The target, a Pseudomonadota addiction module antitoxin: MLALEWRLAARADLLAIVDYISDDNPDAAQSLKDDIEAKLAKLRARPKLFRPGRVAGTREMVVRPNYIVIYAFDAHKVFVLRVLHAAQQWPGGQDTSS

The starting antibody Fv: VH: QVQLQESGPGLVKPSETLSLTCTVSGFGEDPGEWHWVRQAPGKGLEWLGVIYDDGRTRYNTPFTSRLTISVDTSKNQFSLKLSSVTAADTAVYYCARIIVMIFDHWGQGTLVTVSS VL: EIVLTQSPDFQSVTPKEKVTITCRASQSVGNFLHWYQQKPDQSPKLLIKHAKFLMSGIPSRFSGSGSGTDFTLTINSLEAEDAATYYCQQNIRWPLTFGQGTKLEIK

Predicted structure:
């Protein structure tokens, strides 16, 4: 099984999403966090499970219809790069199709 | 360590199909994305396309009508075919791997000359 | 398509001098900009990833800076072995593109 590494931006993304949801519904925030963690655990064994992403060398894990985890992997680790709500821009900048 | 090696004819006649193969040591469970890049003599690097081990591809726009990239996982190979070649297609052709958003390994390159 | 424009195209330099190569992107690439070195008759070699992170085994005289549209590769004390062509490359958006290259020669 591959090791799991959260990049700083992804930790910040998750915190912001959990904090936002928790203001109105703490149980929903915890449920989303648990879903993300459960799916990431599957990626440690099967890193090619999800489709190639918009950025070369990345893949996109759909957690729910409106939440996507951007990740990459090498022979040793899965790197969690971003955790995005569907309204957020990726890879960022002026080319959003929102 | 992964190693990539290009092979194929060094001379191709105009209007014919250029065909190259990249052999990859340890292809099977490799996390890589597999790319073709070329370099005309004295010129810069030009990205041609990518293939994933499940056969999905992306091609650079000028090549979408002429370029086919394919994979044969049983042979640890991925291949390039470029149809209707002209002298402008004379270049060194590289296969290369992307891991975690960067080209981390390149083949040694093979010169293909398009000439009568 | 994102066009990367390097400057200069060519530079003849004296050993131990500081060399600066620039790369300008036609639109923002964030930090998804990488630098490669290519010596004659060799494959490209990755020097710096994500604008500023030096790859393992690359001498500390190499450094990179910038984000967005303007990027710089610096060689602080040029050595003879640094004679090569240098390319910037972006991967924020398909198709992947390279700068036109900067050739360094030693005087």
């Amino acid at each position: 099984m591959l090791a799991l590494e959260w990049r700083l931006a992804a930790r910040a993304d998750l915190l912001a999403i959990v904090d936002y949801i928790s203001d109105d519904n703490p149980d929903a925030a915890q449920s989303l966090k648990d879903d993300i963690e459960a799916k990431l655990a599957k990626l440690r064994a099967r890193p090619k499970l999800f489709r190639p992403g918009r950025v070369a060398g990345t893949r996109e894990m759909v957690v729910r219809p409106n939440y996507i985890v951007i990740y990459a992997f090498d022979a040793h680790k899965v790197f969690v790069l971003r955790v995005l709500h569907a309204a957020q821009q990726w890879p960022g900048g002026q080319d959003t199709s929102s | 360590q992964v190693q990539l090696q290009e092979s194929g004819p060094g001379l191709v006649k105009p209007s014919e199909t250029l065909s190259l193969t990249c052999t990859v040591s340890g292809f099977g469970e490799d996390p890589g994305e597999w790319h073709w890049v070329r370099q005309a003599p004295g010129k810069g690097l030009e990205w041609l396309g990518v293939i994933y081990d499940d056969g999905r591809t992306r091609y650079n726009t000028p090549f979408t009508s002429r370029l086919t990239i394919s994979v044969d996982t049983s042979k640890n190979q991925f291949s390039l075919k470029l149809s209707s070649v002209t002298a402008a297609d004379t270049a060194v052709y590289y296969c290369a791997r992307i891991i975690v958003m960067i080209f981390d390994h390149w083949g040694q390159g093979t010169l293909v000359t398009v000439s009568s | 398509e994102i066009v990367l424009t390097q400057s200069p195209d060519f530079q003849s330099v004296t050993p131990k001098e500081k060399v600066t190569i620039t790369c300008r992107a036609s639109q923002s690439v964030g930090n998804f900009l990488h630098w490669y070195q290519q010596k004659p008759d060799q494959s490209p070699k990755l020097l710096i990833k994500h604008a500023k992170f030096l790859m393992s085994g690359i001498p500390s005289r190499f450094s990179g800076s910038g984000s967005g549209t303007d990027f710089t590769l610096t060689i602080n004390s040029l050595e003879a072995e640094d004679a090569a062509t240098y390319y910037c490359q972006q991967n924020i958006r398909w198709p992947l593109t390279f700068g036109q290259g900067t050739k360094l020669e030693i005087k």

Numbering is sequential along each chain. Antibody residues are marked VH or VL, and unmarked residues belong to the target.

The site centred on a target loop carrying the basic Lys48, Arg51 and Arg54, followed by Val55, Ala56 and Gly57. Nearby lay the hydrophobic strand residues Phe73, Phe79 and Leu81, and loops bearing Asp74, Ala75, Trp90 and Pro91. All structures and effects on binding were computed predictions, not measurements.

## Variant 1

VH I98L changed a CDR-H3 isoleucine that rested against Ala56. After this mutation, the antibody was predicted to hold the target more tightly than the starting design, and it became the best design so far. Leucine touched the same alanine, so the contacts did not explain the gain. Moving the side chain's branch away from the backbone may have eased the fit.

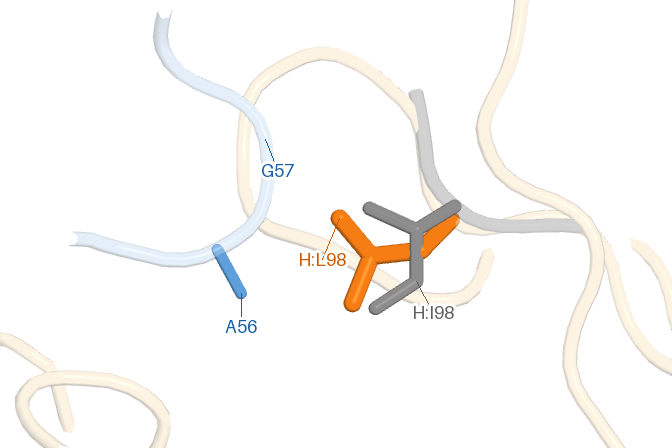
VH I98L beside Ala56 and Gly57, with the old side chain gray, the new one orange and target residues blue. Only one of the repeated predictions is pictured each time, with dashes for its possible hydrogen bonds; a bond that most other predictions lack is treated as absent in the text.

## Variant 2

VH E29D+L98M came with VL N31D. VH Glu29 had no lasting contact, VH Leu98 touched Ala56, and VL Asn31 hydrogen-bonded to Asp95 and Ser97. With all three mutations present, the modelled hold tightened, and they were carried forward.

VH Met98 reached both Ala56 and Gly57, while neither new aspartate engaged the target steadily. Backbone hydrogen bonds appeared between VL Asn91 and Ala56 and between VH Asp30 and Lys48. Flexible methionine may have settled better against the loop, but the credit could not be divided.

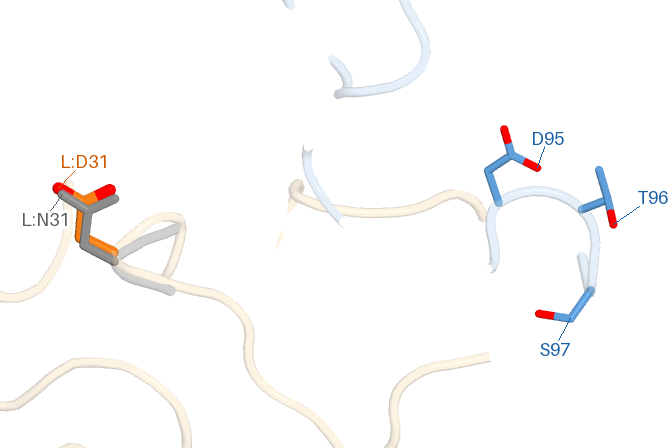
VL N31D with Asp95, Thr96 and Ser97.

## Variant 3

VH P31N was combined with VL M55I+I92A. VH Pro31 lay against Phe73, Asp74 and Ala75, VL Ile92 met Pro91, and VL Met55 had no regular partner. The variant was expected to bind less tightly than the best design so far and was dropped.

VH Asn31 kept only Phe73, VL Ala92 merely grazed the target, and VH Asp53 lost its packing against Lys48. Reduced packing was a plausible cause.

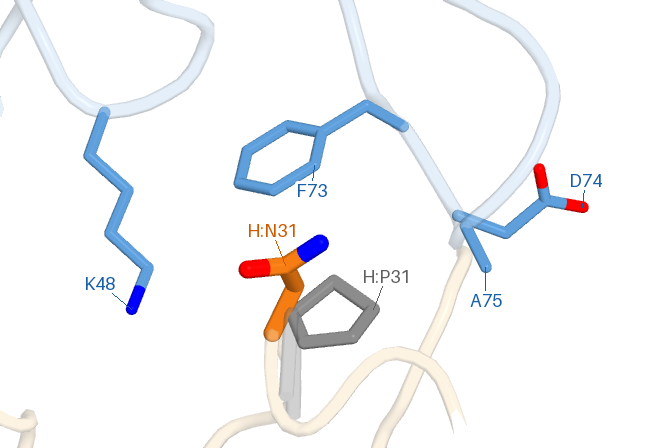
VH P31N with Lys48, Phe73, Asp74 and Ala75.

## Variant 4

VH R56E + VL W94Y replaced an arginine lying against Arg51 and Pro52, and a tryptophan that touched Ala56 and hydrogen-bonded to the Arg54 backbone. The prediction was for about equally tight binding, so neither mutation was kept.

VH Glu56 formed a salt bridge with Arg51, while VL Tyr94 kept the packing but lost the hydrogen bond. The effects may have cancelled, or both may have been small.

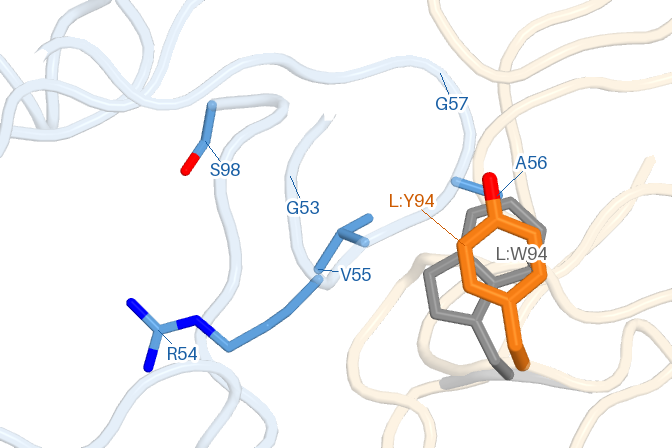
VL W94Y with the target loop from Gly53 to Gly57.

## Variant 5

VH E33D+R56E shortened a glutamate that brushed Gly57 and again replaced the arginine beside Arg51 and Pro52. The pair made the antibody a stronger predicted binder, and this became the best design so far.

VH Glu56 again paired with Arg51, turning neighbouring positive charges into an attraction, while VH Asp33 only skimmed Gly57 and Arg59. The salt bridge was the obvious explanation, but it had brought no net gain in variant 4, so the shorter acid may also have mattered.

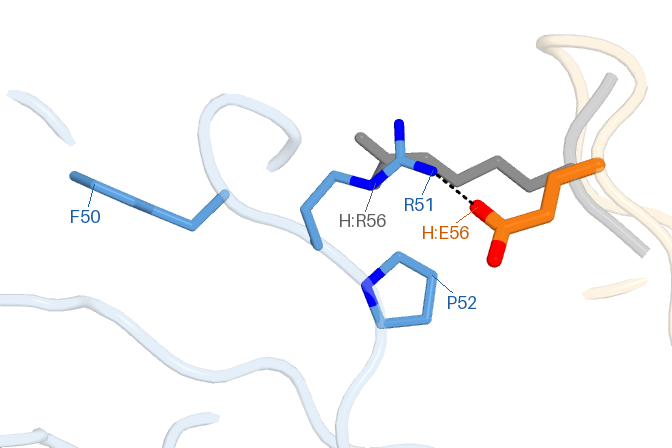
VH R56E with Phe50, Arg51 and Pro52.

## Variant 6

VL W94Y was tried alone, on a tryptophan that now only packed against Ala56. The computed verdict was neutral, and tryptophan stayed. Tyrosine covered the same alanine, and VL Phe32 picked up Trp90. Either aromatic ring seemed sufficient at VL 94.

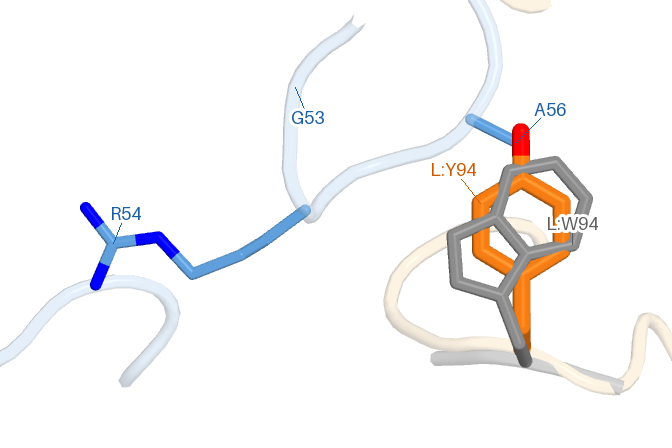
VL W94Y with Gly53, Arg54 and Ala56.

## Variant 7

VL N91D altered an asparagine that hydrogen-bonded to the Ala56 backbone through both its own backbone and its side chain. After the mutation, the predicted hold was far looser, and the variant was discarded.

Only the bond between backbones survived. Aspartate has nearly the shape of asparagine but cannot donate a side-chain hydrogen bond, and it probably left an unpartnered charge against the loop.

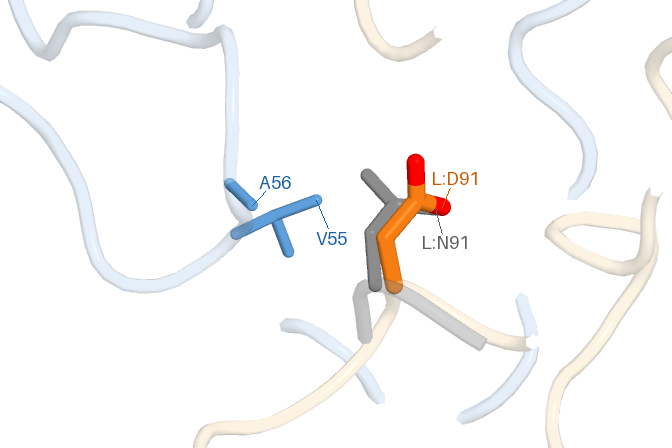
VL N91D with Val55 and Ala56.

## Variant 8

VL D31N+N91I replaced an aspartate that grazed Asp95 and the asparagine bonded to Ala56. With both present, the modelled hold loosened, and neither was kept.

VL Asn31 regained its hydrogen bond to Asp95, but VL Ile91 could make no side-chain bond to Ala56, and VH Asp30 lost its bond to Lys48. These losses probably outweighed the recovered contact.

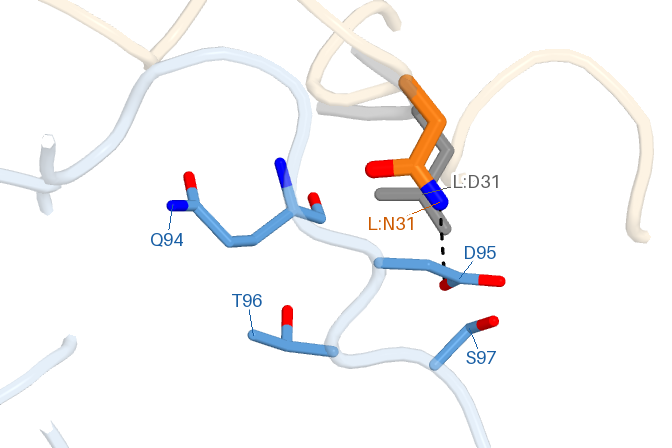
VL D31N with target residues Gln94 to Ser97.

## Variant 9

VH P31G+Y52F came with VL I92V. The proline had covered Phe73 to Ala75, the tyrosine Pro52, and the isoleucine Pro91. The variant was expected to bind far less tightly than the best design so far and was set aside.

VH Phe52 and VL Val92 kept their partners, but VH Gly31 scarcely reached Phe73, and VH Asp30 lost its bond to Lys48. New contacts elsewhere did not compensate. Exchanging rigid proline for flexible glycine may have unsettled CDR-H1, though that mutation was not isolated.

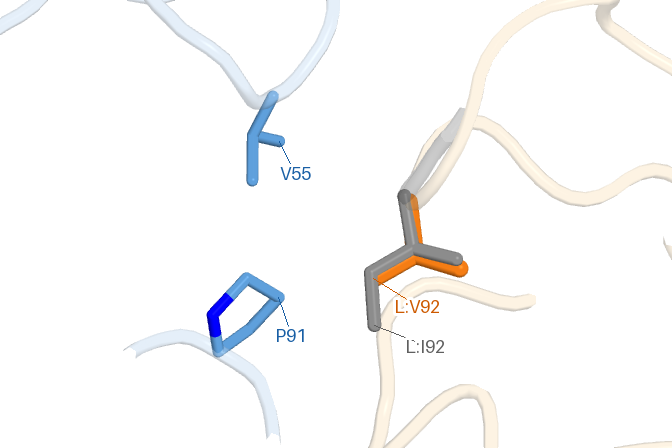
VL I92V with Val55 and Pro91.

## Variant 10

VH Y52H was joined by VL F53E+L96G. VH Tyr52 rested on Pro52 and VL Leu96 on Ala56, while VL Phe53 had no stable contact. Far weaker binding was predicted, and the best design so far stood.

The antibody shifted on the target. VH His52 still met Pro52, and new polar contacts included a salt bridge from VL Glu53 to Arg7. However, VL Gly96 lost Ala56, and the bridge from VH Glu56 to Arg51 broke. Removing the leucine may have left the central loop unsupported.

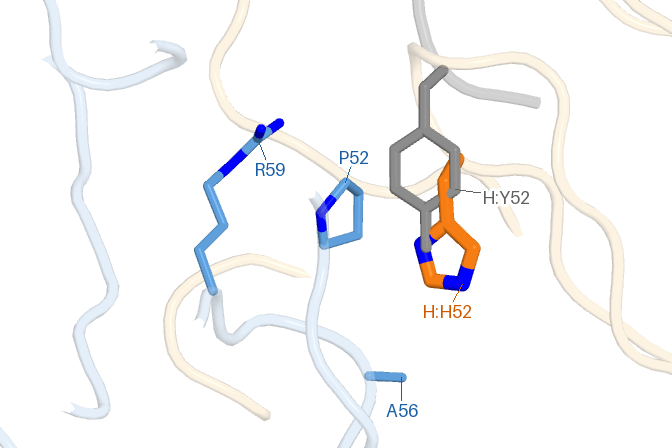
VH Y52H with Pro52, Ala56 and Arg59.

## Variant 11

VH D33E+R58N changed an aspartate in light contact with Gly57 and Arg59 and an arginine with no consistent partner. The pair made the antibody a far weaker predicted binder and was dropped.

The complex could not be modelled reliably, so contacts offered no explanation. Residues that hardly touch a target can still shape the binding loops, which may have been the case here.

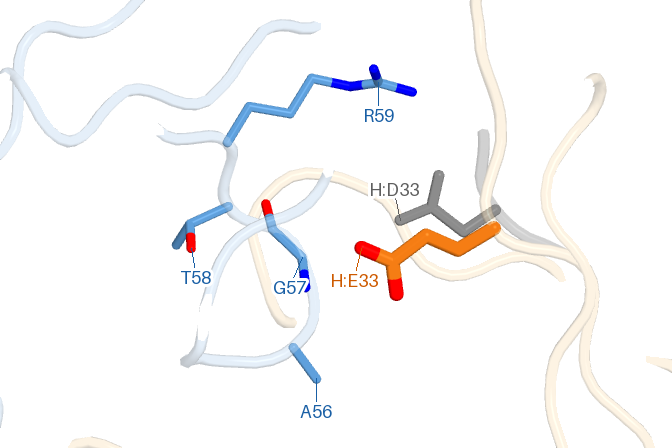
VH D33E laid onto the earlier design's pose, with target residues Ala56 to Arg59.

## Variant 12

VH P31E + VL H50S replaced the proline against Phe73, Asp74 and Ala75, and a histidine without lasting contact. The computed verdict was a loss, and neither was kept.

VH Glu31 touched Ala75 and hydrogen-bonded to its backbone but gave up Phe73 and Asp74, and VH Asp53 no longer packed against Lys48. VL Ser50 remained unengaged. The new bond probably could not replace proline's broader fit.

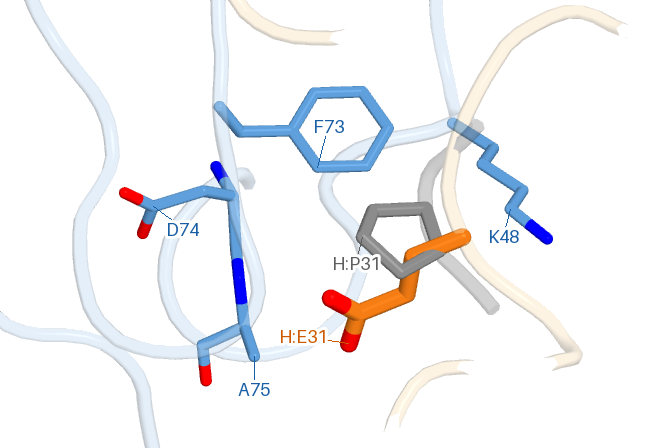
VH P31E with Lys48, Phe73, Asp74 and Ala75.

## Variant 13

VL F53L+L96W changed a phenylalanine with no regular partner and the leucine against Ala56. After these mutations, the predicted hold was far looser, and both were discarded.

No dependable pose emerged to show why. Tryptophan may have been too large for the space beside Ala56, just as glycine may have been too small.

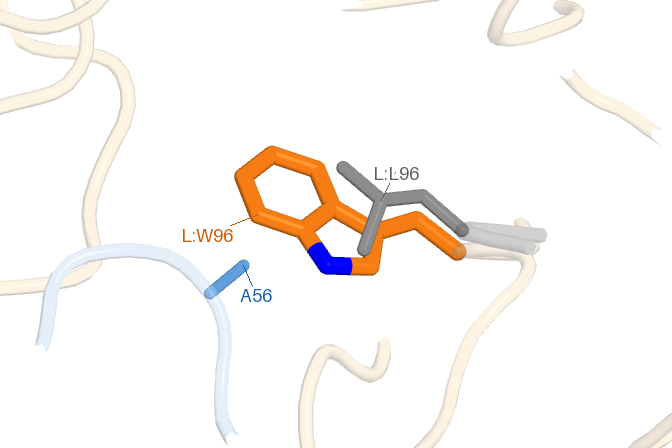
VL L96W with Ala56.

## Variant 14

VH M98W enlarged the residue lying over Ala56 and Gly57. With tryptophan present, the modelled hold loosened greatly, so methionine stayed.

The ring touched the same residues, but VL Leu96 lost its contact with Ala56. A bulky, rigid side chain probably crowded the space where the two antibody chains met the loop.

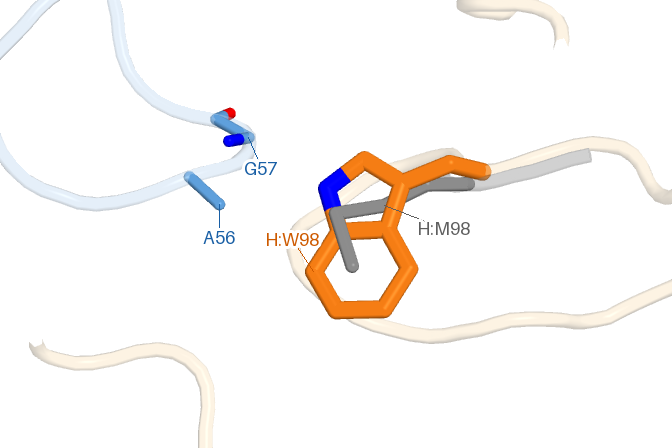
VH M98W with Ala56 and Gly57.

## Variant 15

VH E56R+M98I restored two starting residues, replacing the glutamate paired with Arg51 and the methionine over Ala56 and Gly57. The variant was expected to bind far less tightly and was not kept.

VH Arg56 again put positive charge beside Arg51, VH Ile98 reached only Ala56, and the bond between the VL Asn91 and Ala56 backbones disappeared. Repulsion and poorer fit may both have contributed.

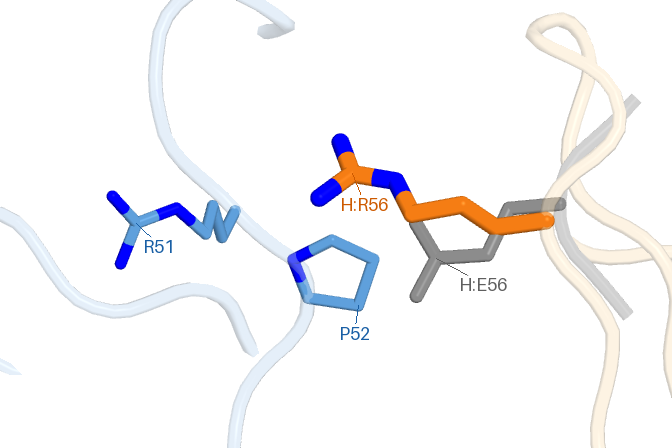
VH E56R with Arg51 and Pro52.

## Variant 16

VL I92A trimmed the isoleucine resting on Pro91. Binding was predicted to be about as tight as before, and the best design so far was retained.

Alanine only brushed Arg54, Val55 and Pro91, but VL Phe32 gained contact with Trp90 and Pro91, perhaps compensating. This suggested that the loss in variant 3 came from another mutation, most plausibly VH P31N.

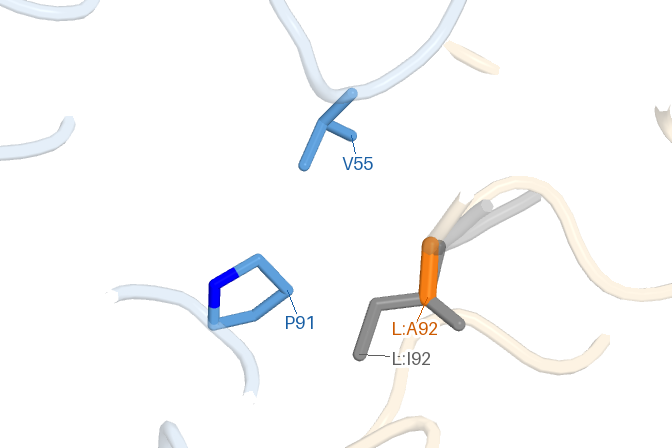
VL I92A with Val55 and Pro91.

## Variant 17

VL N91L put a similarly sized, nonpolar side chain in place of the asparagine bonded to Ala56. It made the antibody a weaker predicted binder and was dropped.

Leucine just grazed Val55 and Ala56, keeping neither hydrogen bond, and VH Asp30 lost its bond to Lys48. Every replacement at VL 91 had removed the side-chain bond to Ala56, which pointed to the amide as the useful feature.

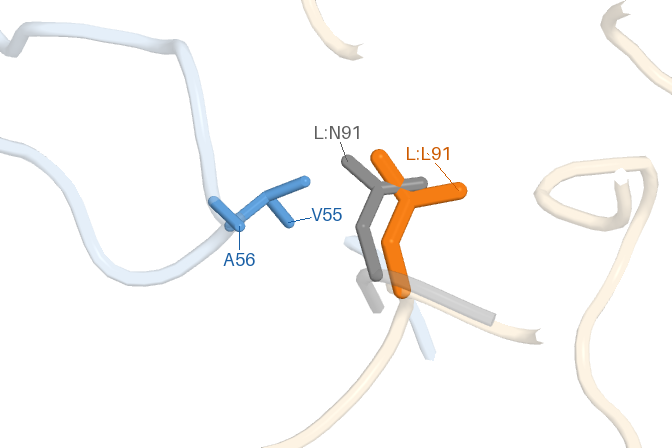
VL N91L with Val55 and Ala56.

## What this target wants

The best design overall was variant 5, carrying VH E29D+E33D+R56E+I98M and VL N31D. It was predicted to bind far better than the start, with a confidently modelled interface.

Its sequence: VH: QVQLQESGPGLVKPSETLSLTCTVSGFGDDPGDWHWVRQAPGKGLEWLGVIYDDGETRYNTPFTSRLTISVDTSKNQFSLKLSSVTAADTAVYYCARMIVMIFDHWGQGTLVTVSS VL: EIVLTQSPDFQSVTPKEKVTITCRASQSVGDFLHWYQQKPDQSPKLLIKHAKFLMSGIPSRFSGSGSGTDFTLTINSLEAEDAATYYCQQNIRWPLTFGQGTKLEIK

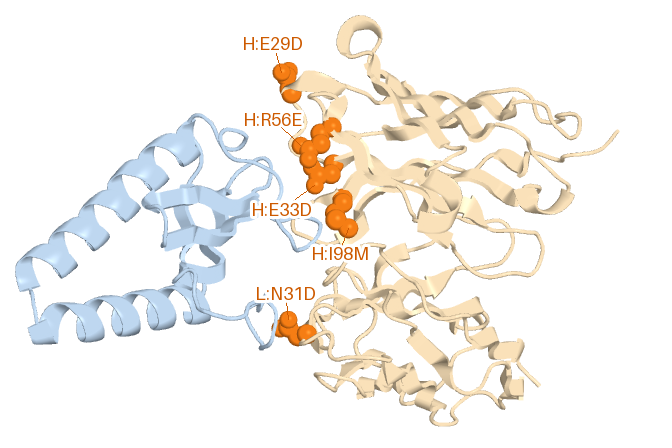
The final complex, with the target pale blue, the antibody pale orange and side chains that differ from the start as orange spheres.

The predictions favored a close fit around Ala56 and Gly57, whose small size leaves the target backbone within reach. That meant a medium-sized hydrophobic residue at VH 98, such as methionine or leucine, a hydrogen-bonding asparagine at VL 91, and probably leucine at VL 96. VL 94 accepted tryptophan or tyrosine, and VL 92 tolerated alanine.

Around this centre, they favored acids facing the basic residues, VH Asp53 at Lys48 and VH Glu56 at Arg51, and proline at VH 31 against Phe73 to Ala75. The evidence for VH 31 and VH 56 came only from combined mutations, and VH Asp53 was never varied. VH Tyr52 covered Pro52, while the unvaried VH Ile99, VH Val100 and VH Met101 packed against Asp74, Phe79 and Leu81, respectively.

The predictions argued against tryptophan or isoleucine at VH 98 and against acidic or aliphatic residues at VL 91. Less directly, they disfavored extremes of size at VL 96, positive charge beside Arg51, and giving up VH Pro31. New polar contacts elsewhere did not rescue variants that lost their grip on Ala56.